Designing a nanobody against a Crp/Fnr family transcriptional regulator

The target is a Crp/Fnr family transcriptional regulator from Chloroflexota.

Target sequence: MGSPPSTRAGLNHANRRPSKRLKTFDFLRGLDDATLARLADSATWKVFAPNAVVFWEGDVESNLCYLQYGLLKVLKASPDGREQVLRFIGAGEIFNAIGVLAKKPNPATAMALEESGIWLIPRHALEEIVRTHPHTAMQIIENMADKIISLVALAVDLSLKTVEARFAKLLDYRSCKEE

Starting nanobody, numbered sequentially along the chain rather than by an antibody scheme: QVQLVESGGGSVQAGGSLRLSCAASGNIPSRFVAGWFRQAPGKEREGVAALRSSNGIPYYADSVKGRFTVSLDNAKNTVYLQMNSLKPEDTALYYCAANVQNRGVRPFKESYYDYWGQGTQVTVSA

Predicted complex (target, then binder):
Amino acid sequence: MGSPPSTRAGLNHANRRPSKRLKTFDFLRGLDDATLARLADSATWKVFAPNAVVFWEGDVESNLCYLQYGLLKVLKASPDGREQVLRFIGAGEIFNAIGVLAKKPNPATAMALEESGIWLIPRHALEEIVRTHPHTAMQIIENMADKIISLVALAVDLSLKTVEARFAKLLDYRSCKEE
Amino acid sequence: QVQLVESGGGSVQAGGSLRLSCAASGNIPSRFVAGWFRQAPGKEREGVAALRSSNGIPYYADSVKGRFTVSLDNAKNTVYLQMNSLKPEDTALYYCAANVQNRGVRPFKESYYDYWGQGTQVTVSA
């Protein structure tokens, strides 16, 4: 298995210290040390500088990602370069569950806002953990449900801004006609 | 270290076509974003098109959408801008640029790019 093309830009010598850090995060809580060590041996550690792109919209990414420290934003850019931020990812969160599980091009770009350390967990390692530790699967499902709730909230917010603009225009129009 | 050299500029009549080339040399990573900018006399330089090498997703300014096509030949490390249905308003000095560090997501901002070419003139007569 070869290194990702960006290993020189994101080269991290911390790949060899993963099991100690993995114990402290919620979705891995309750896994025994042997399971954590096997996960750590399969996972890749990468550090991303501020503004570095973790993955682009349209790329195919086969790893579940886990943010150990730092801060990311998830965004879509229009063809003319306008950006819509969909959400932020903080330390302790998993992401790219849809990408790794659906095996489809990423629907959005993930970019580091500050130095960020990320574990890349390959699909096969994820499958092994889910098979042997079903509680972990429930945590991933719950994480995805929370993300859906956040997306609903964003959609409502965008719709309400549109309604407010339409309502303001209606009030202005009625003002002009009131004579 | 990356060097960019534009070519393919010239004069054409309105409705005509030109293809610009941007040859890249040096240590070019497998993942980069290429951009095309233009500067008309008396105007600020503006983004025209951009392309991500990893997935081929292009971006276009509204003023050129449907008329210009950006593309990449990886074997030649060359980025192209095919310009069709040219208008006098397209007259400008055209620059290519490259973001090789994969930082940022705003390909129409000048500060997004690490390297710049020297430019090639495009003149479109009425």

Nothing here comes from a measurement, as every structure and every effect on binding is a computed prediction.

1. Against the starting nanobody, which is our first template, Tyr59Gly in CDR2 together with Gly104Ala in CDR3 is predicted to leave a poorer binder. Neither template nor mutant settles into a reliable position on the target, so there are no contacts to explain the result. One replacement removes an aromatic side chain and the other restricts a flexible backbone, and we cannot tell which matters. The template stays.

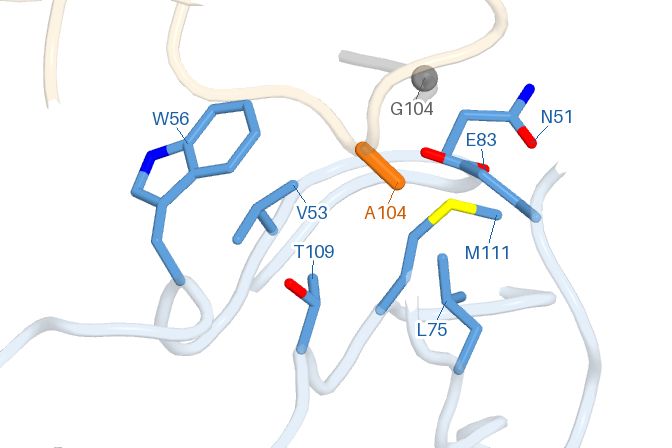
The site of Gly104Ala near target Asn51, Val53 and Trp56, with the old side chain in gray, the new one in orange and target residues in blue. Dashes in these pictures mark polar contacts in a single prediction; some don't hold up in repeat predictions, and the text doesn't count them.

2. Relative to the template, Arg52His in CDR2 is predicted to bind worse. A long, positively charged side chain gives way to a shorter, mostly neutral ring. The placement on the target is again uncertain both before and after, so no particular contact accounts for the decline. Arg52 is kept.

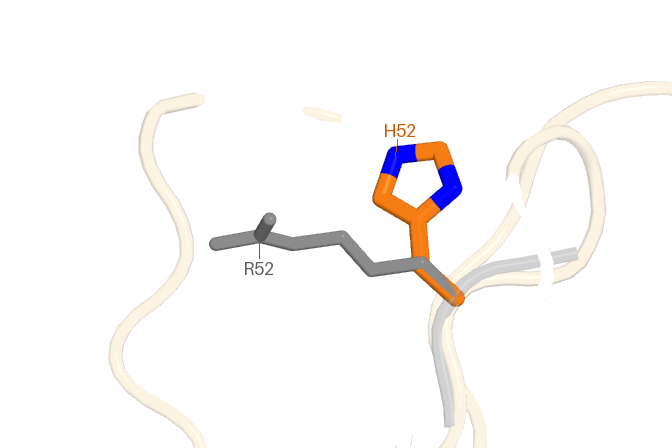
Arg52His, with the old binder laid onto the new pose and no target residue near enough to be drawn.

3. With Pro107Met in CDR3, the binder is predicted to hold the target far more firmly. The complex now has a credible arrangement, in which the backbone of Met107 forms a hydrogen bond with the backbone of Pro79, in a target loop. Proline has no amide hydrogen, so a proline at binder position 107 cannot donate to the carbonyl of target Pro79, whereas methionine can. The gain therefore plausibly comes from freeing the backbone, and may owe little to the methionine side chain itself. This mutant becomes the template.

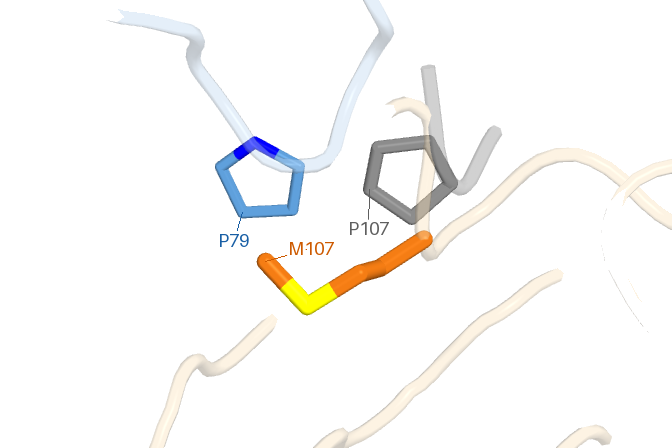
Pro107Met beside target Pro79.

4. Against the template, Arg106Phe in CDR3 is expected to give a better binder. The arginine rests against target Gly81, and the phenylalanine keeps that contact while also reaching Glu83 in the same strand. Glycine leaves the backbone exposed, and a flat ring can lie over it and along the carbon atoms of a nearby side chain. The arginine makes no salt bridge here, so its charge is probably a small thing to give up for a broader fit. Phe106 joins Met107 in the template.

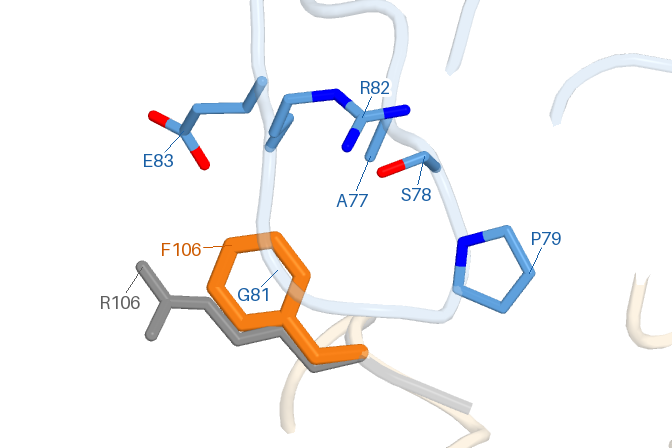
Arg106Phe and the target stretch from Ala77 to Glu83.

5. Relative to the template, Asn102Asp in CDR3 is computed to bind worse. Both residues form a backbone hydrogen bond with target Val53, and the aspartate also touches and hydrogen bonds to target Trp56. The contacts alone would suggest a gain, so they do not explain the outcome. One possibility is that the negative charge is costly to remove from water, or is unwelcome near a target loop that carries Glu57 and Asp59. Asn102 stays.

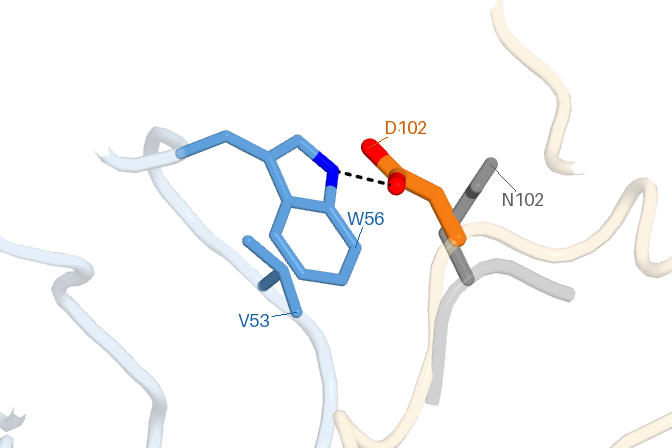
Asn102Asp with target Val53 and Trp56.

6. With Asn55Arg in CDR2, the binder is predicted to hold the target about as firmly as before. The asparagine lies against target Gly58 and hydrogen bonds to target Asp59 and the backbone of Glu57, while the arginine only grazes Gly58, Asp59 and Val60. Binder Ser54 also loses its hydrogen bond to Asp59, and binder Val105 its contact with target Leu75. In exchange, binder Arg52 forms a salt bridge with Asp59, and binder Asn102 gains a hydrogen bond to the backbone of target Val53. The losses and gains appear to cancel, and the template is retained.

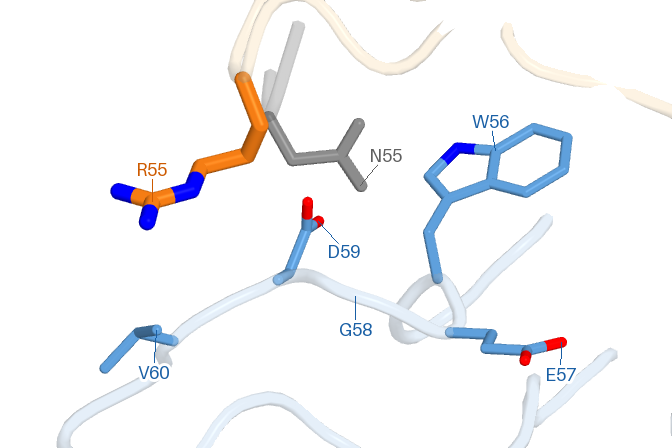
Asn55Arg and the target loop from Trp56 to Val60.

7. Against the template, Ile57Val in CDR2 is predicted to leave binding essentially unchanged. Either side chain makes only glancing contact with target Glu57 and Gly58. Valine is one carbon smaller than isoleucine, and at the rim of the interface that difference probably buries little surface. Ile57 remains.

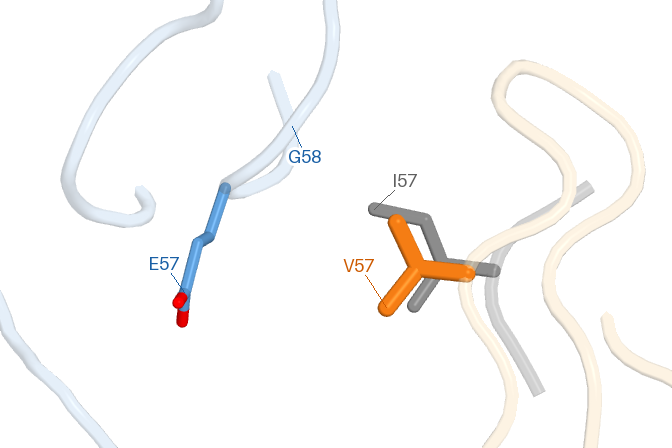
Ile57Val next to target Glu57 and Gly58.

8. Relative to the template, Tyr59Phe in CDR2 combined with Tyr112Phe in CDR3 is predicted to bind better. Each replacement removes a hydroxyl and keeps the ring. Binder residue 59 sits against target Pro79 in both forms, but Phe112 meets target Trp56, whereas Tyr112 has no lasting contact with the target. Elsewhere, binder Arg31 in CDR1 gains hydrogen bonds to the backbone of target Val53 and Val54, and binder Arg103 comes to rest on target Ala52. A less polar ring may settle more readily against the tryptophan, but neither replacement is tested alone, so the credit belongs to the pair. Both enter the template.

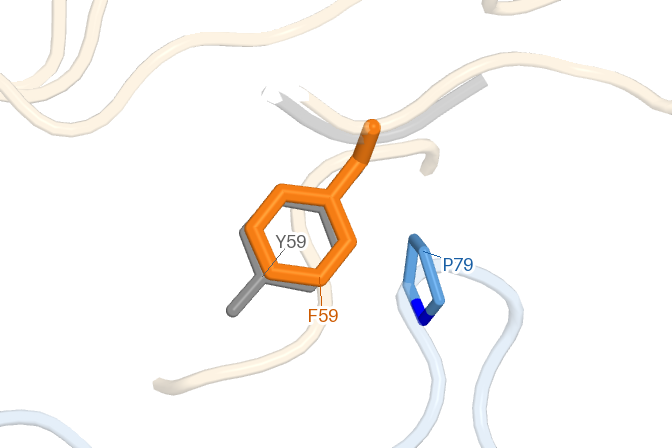
Tyr59Phe beside target Pro79.

9. With Arg52Tyr in CDR2, the binder is expected to hold the target less firmly. The arginine does two jobs, lying against target Trp56 and hydrogen bonding to the backbone of target Glu57, and the tyrosine does only the first. Binder Val105 also loses touch with Trp56, and binder Arg31 loses its bond to target Val53. New contacts from binder Asn102 to Trp56 and from binder Met107 to target Pro79 seem not to compensate. Together with the histidine mutant, this suggests that a ring cannot supply the reach and positive charge of arginine. Arg52 is retained.

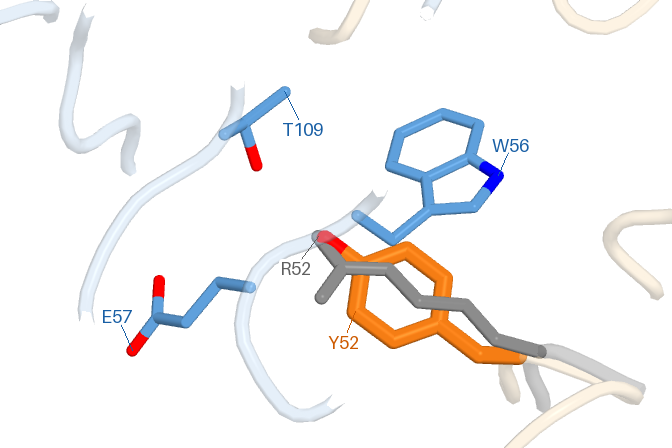
Arg52Tyr with target Trp56, Glu57 and Thr109.

10. Against the template, Arg103Lys in CDR3 is predicted to give about as good a binder. Both side chains lie along target Asn51 and Ala52, and both are long and positively charged. Binder Arg31 loses its hydrogen bond to the backbone of target Val54 at no evident cost. Position 103 thus seems to have no special need for the guanidinium group of arginine. The template does not change.

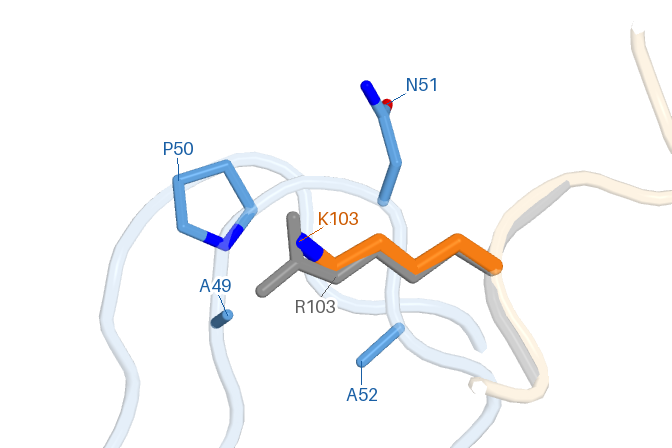
Arg103Lys and the target loop from Ala49 to Ala52.

11. Relative to the template, Phe108Leu in CDR3 is expected to bind worse. Leucine preserves both the backbone hydrogen bond and the side-chain contact with target Pro79. Binder Lys109 even gains contact with target Asp80 and a hydrogen bond to its backbone, while binder Arg31 loses its bond to target Val54. The explanation may lie in the quality of the fit, since an aromatic face stacks well on a proline ring and a branched aliphatic side chain copies this poorly. Phe108 stays.

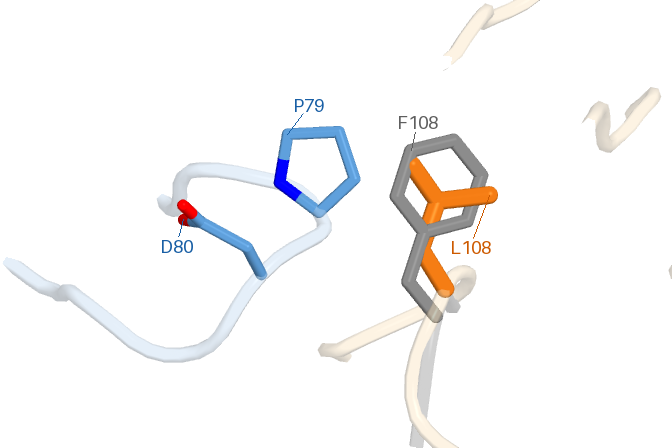
Phe108Leu with target Pro79 and Asp80.

12. With Asn102Gln and Arg103Lys together in CDR3, the binder is predicted to hold the target about as firmly as the template does. Gln102 keeps the backbone hydrogen bond with target Val53 and adds a hydrogen bond to target Trp56, while Lys103 lies along target Asn51 and Ala52 as the arginine does. Binder Arg31 loses its bonds to target Val53 and Val54. Glutamine and aspartate both reach Trp56, yet only the aspartate mutant is predicted to suffer. This supports charge as the problem there, although the surrounding sequences differ. Neither replacement is carried forward.

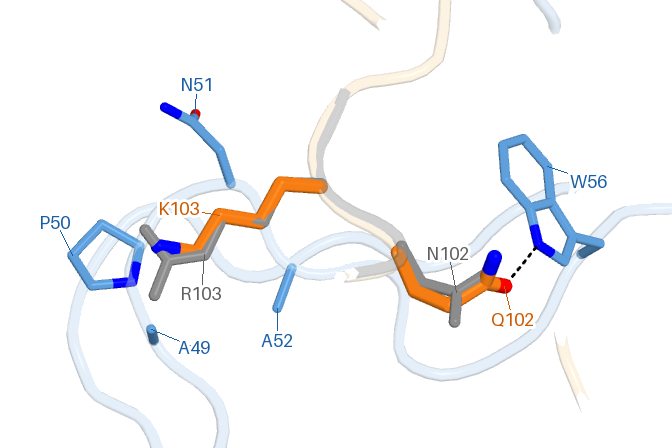
Asn102Gln and Arg103Lys with target Ala49 to Ala52 and Trp56.

13. Against the template, Arg52Val in CDR2 with Gly104Leu in CDR3 is predicted to leave a far poorer binder. In the template, Arg52 engages target Trp56 and Glu57, and Gly104 forms a backbone hydrogen bond with target Asn51. The mutant no longer has a dependable placement on the target at all. Valine lacks the reach and hydrogen bonding of arginine, and leucine may crowd a site where the backbone comes close to the target. Either could be responsible, and since the earlier Gly104Ala also comes paired with another replacement, the need for glycine remains an inference. The template stands.

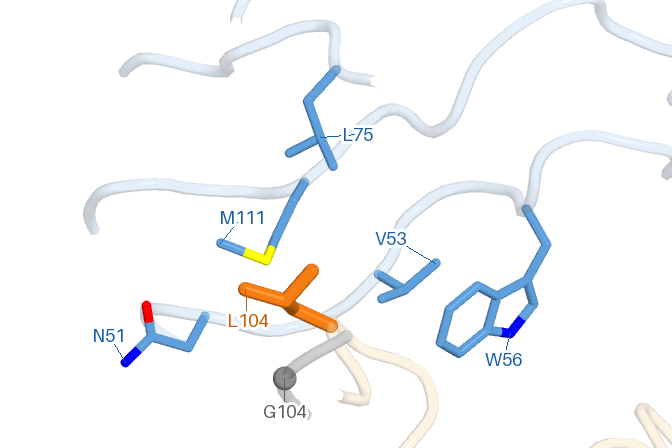
Gly104Leu, with the mutant laid onto the template's pose, near target Asn51, Val53, Trp56, Leu75 and Met111.

14. Relative to the template, Asn55Lys in CDR2 is predicted to bind worse. Like arginine at this position, lysine gives up the hydrogen bonds to target Glu57 and Asp59 and only brushes Gly58 and Asp59, while binder Arg52 picks up a salt bridge with Asp59. This time binder Val33 also loses contact with target Trp56, and binder Arg31 its bonds to target Val53 and Val54. The short amide seems to fit this loop more closely than either long cation. Why arginine breaks even and lysine does not is uncertain, particularly as they are tested on different templates. Asn55 is kept.

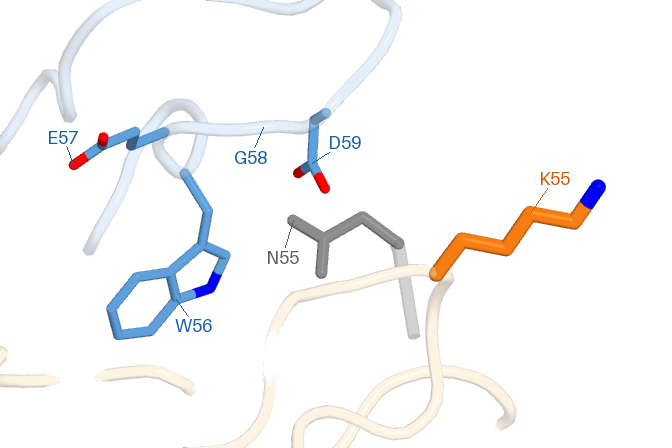
Asn55Lys and the target loop from Trp56 to Asp59.

15. With Phe108Arg in CDR3, the binder is predicted to hold the target less firmly. The arginine keeps the backbone hydrogen bond and the contact with target Pro79, and it also reaches target Asp80 to form a salt bridge. An exposed salt bridge often contributes little, because water already satisfies both charges. As with leucine, the likely cost is the loss of the aromatic ring against the proline. Phe108 remains.

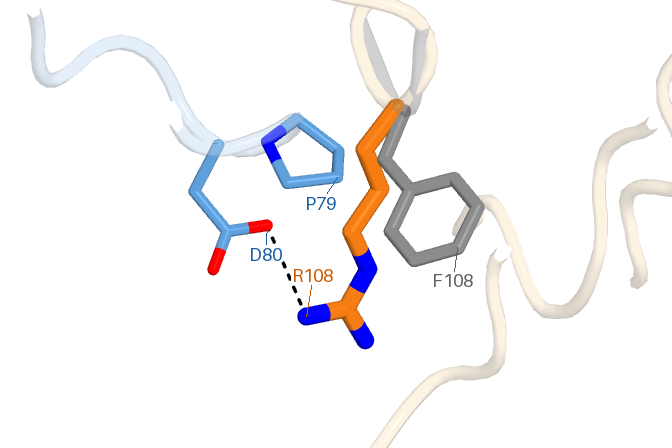
Phe108Arg with target Pro79 and Asp80.

The best design overall is mutant 8, which carries Tyr59Phe, Arg106Phe, Pro107Met and Tyr112Phe. It is predicted to bind far better than the starting nanobody, and its modelled interface is of moderate confidence.

Final sequence: QVQLVESGGGSVQAGGSLRLSCAASGNIPSRFVAGWFRQAPGKEREGVAALRSSNGIPFYADSVKGRFTVSLDNAKNTVYLQMNSLKPEDTALYYCAANVQNRGVFMFKESFYDYWGQGTQVTVSA

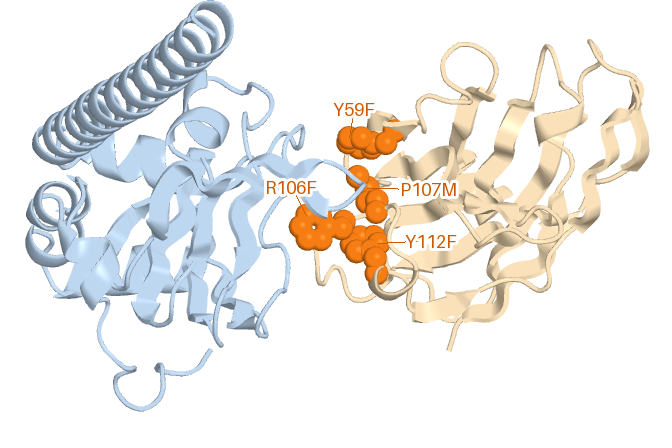
The whole final complex, with the target in pale blue, the binder in pale orange and the side chains that differ from the start as orange spheres.

What does this target want from a binder? Around target Pro79, the predictions favor free backbone amides at binder positions 107 and 108, with an aromatic ring at 108 and another, Phe59, against the same proline. They also favor phenylalanine at 106, which in the final model covers target Ala77 and Gly81 to Glu83. Target Trp56 is the other centre of the interface, surrounded by binder Val33, Arg52, Val105 and Phe112, with Val105 also reaching target Leu75 and Ala77.

Along the target loop from Asn51 to Asp59, the predictions favor arginine at binder position 52, a neutral amide at 102 and probably glycine at 104, the last two bonding through their backbones. Binder Ser54 and Asn55 supply hydrogen bonds to target Asp59, and neither long cation tried at 55 improves on asparagine. There is more latitude at binder position 57, which accepts valine, and at 103, which accepts lysine, while the bonds from binder Arg31 can be lost without a clear penalty.

The predictions argue against proline at binder position 107, a negative charge at 102, lysine at 55, and giving up either Arg52 or the ring at 108. An added hydrogen bond or salt bridge is not in itself enough to improve predicted binding to this target.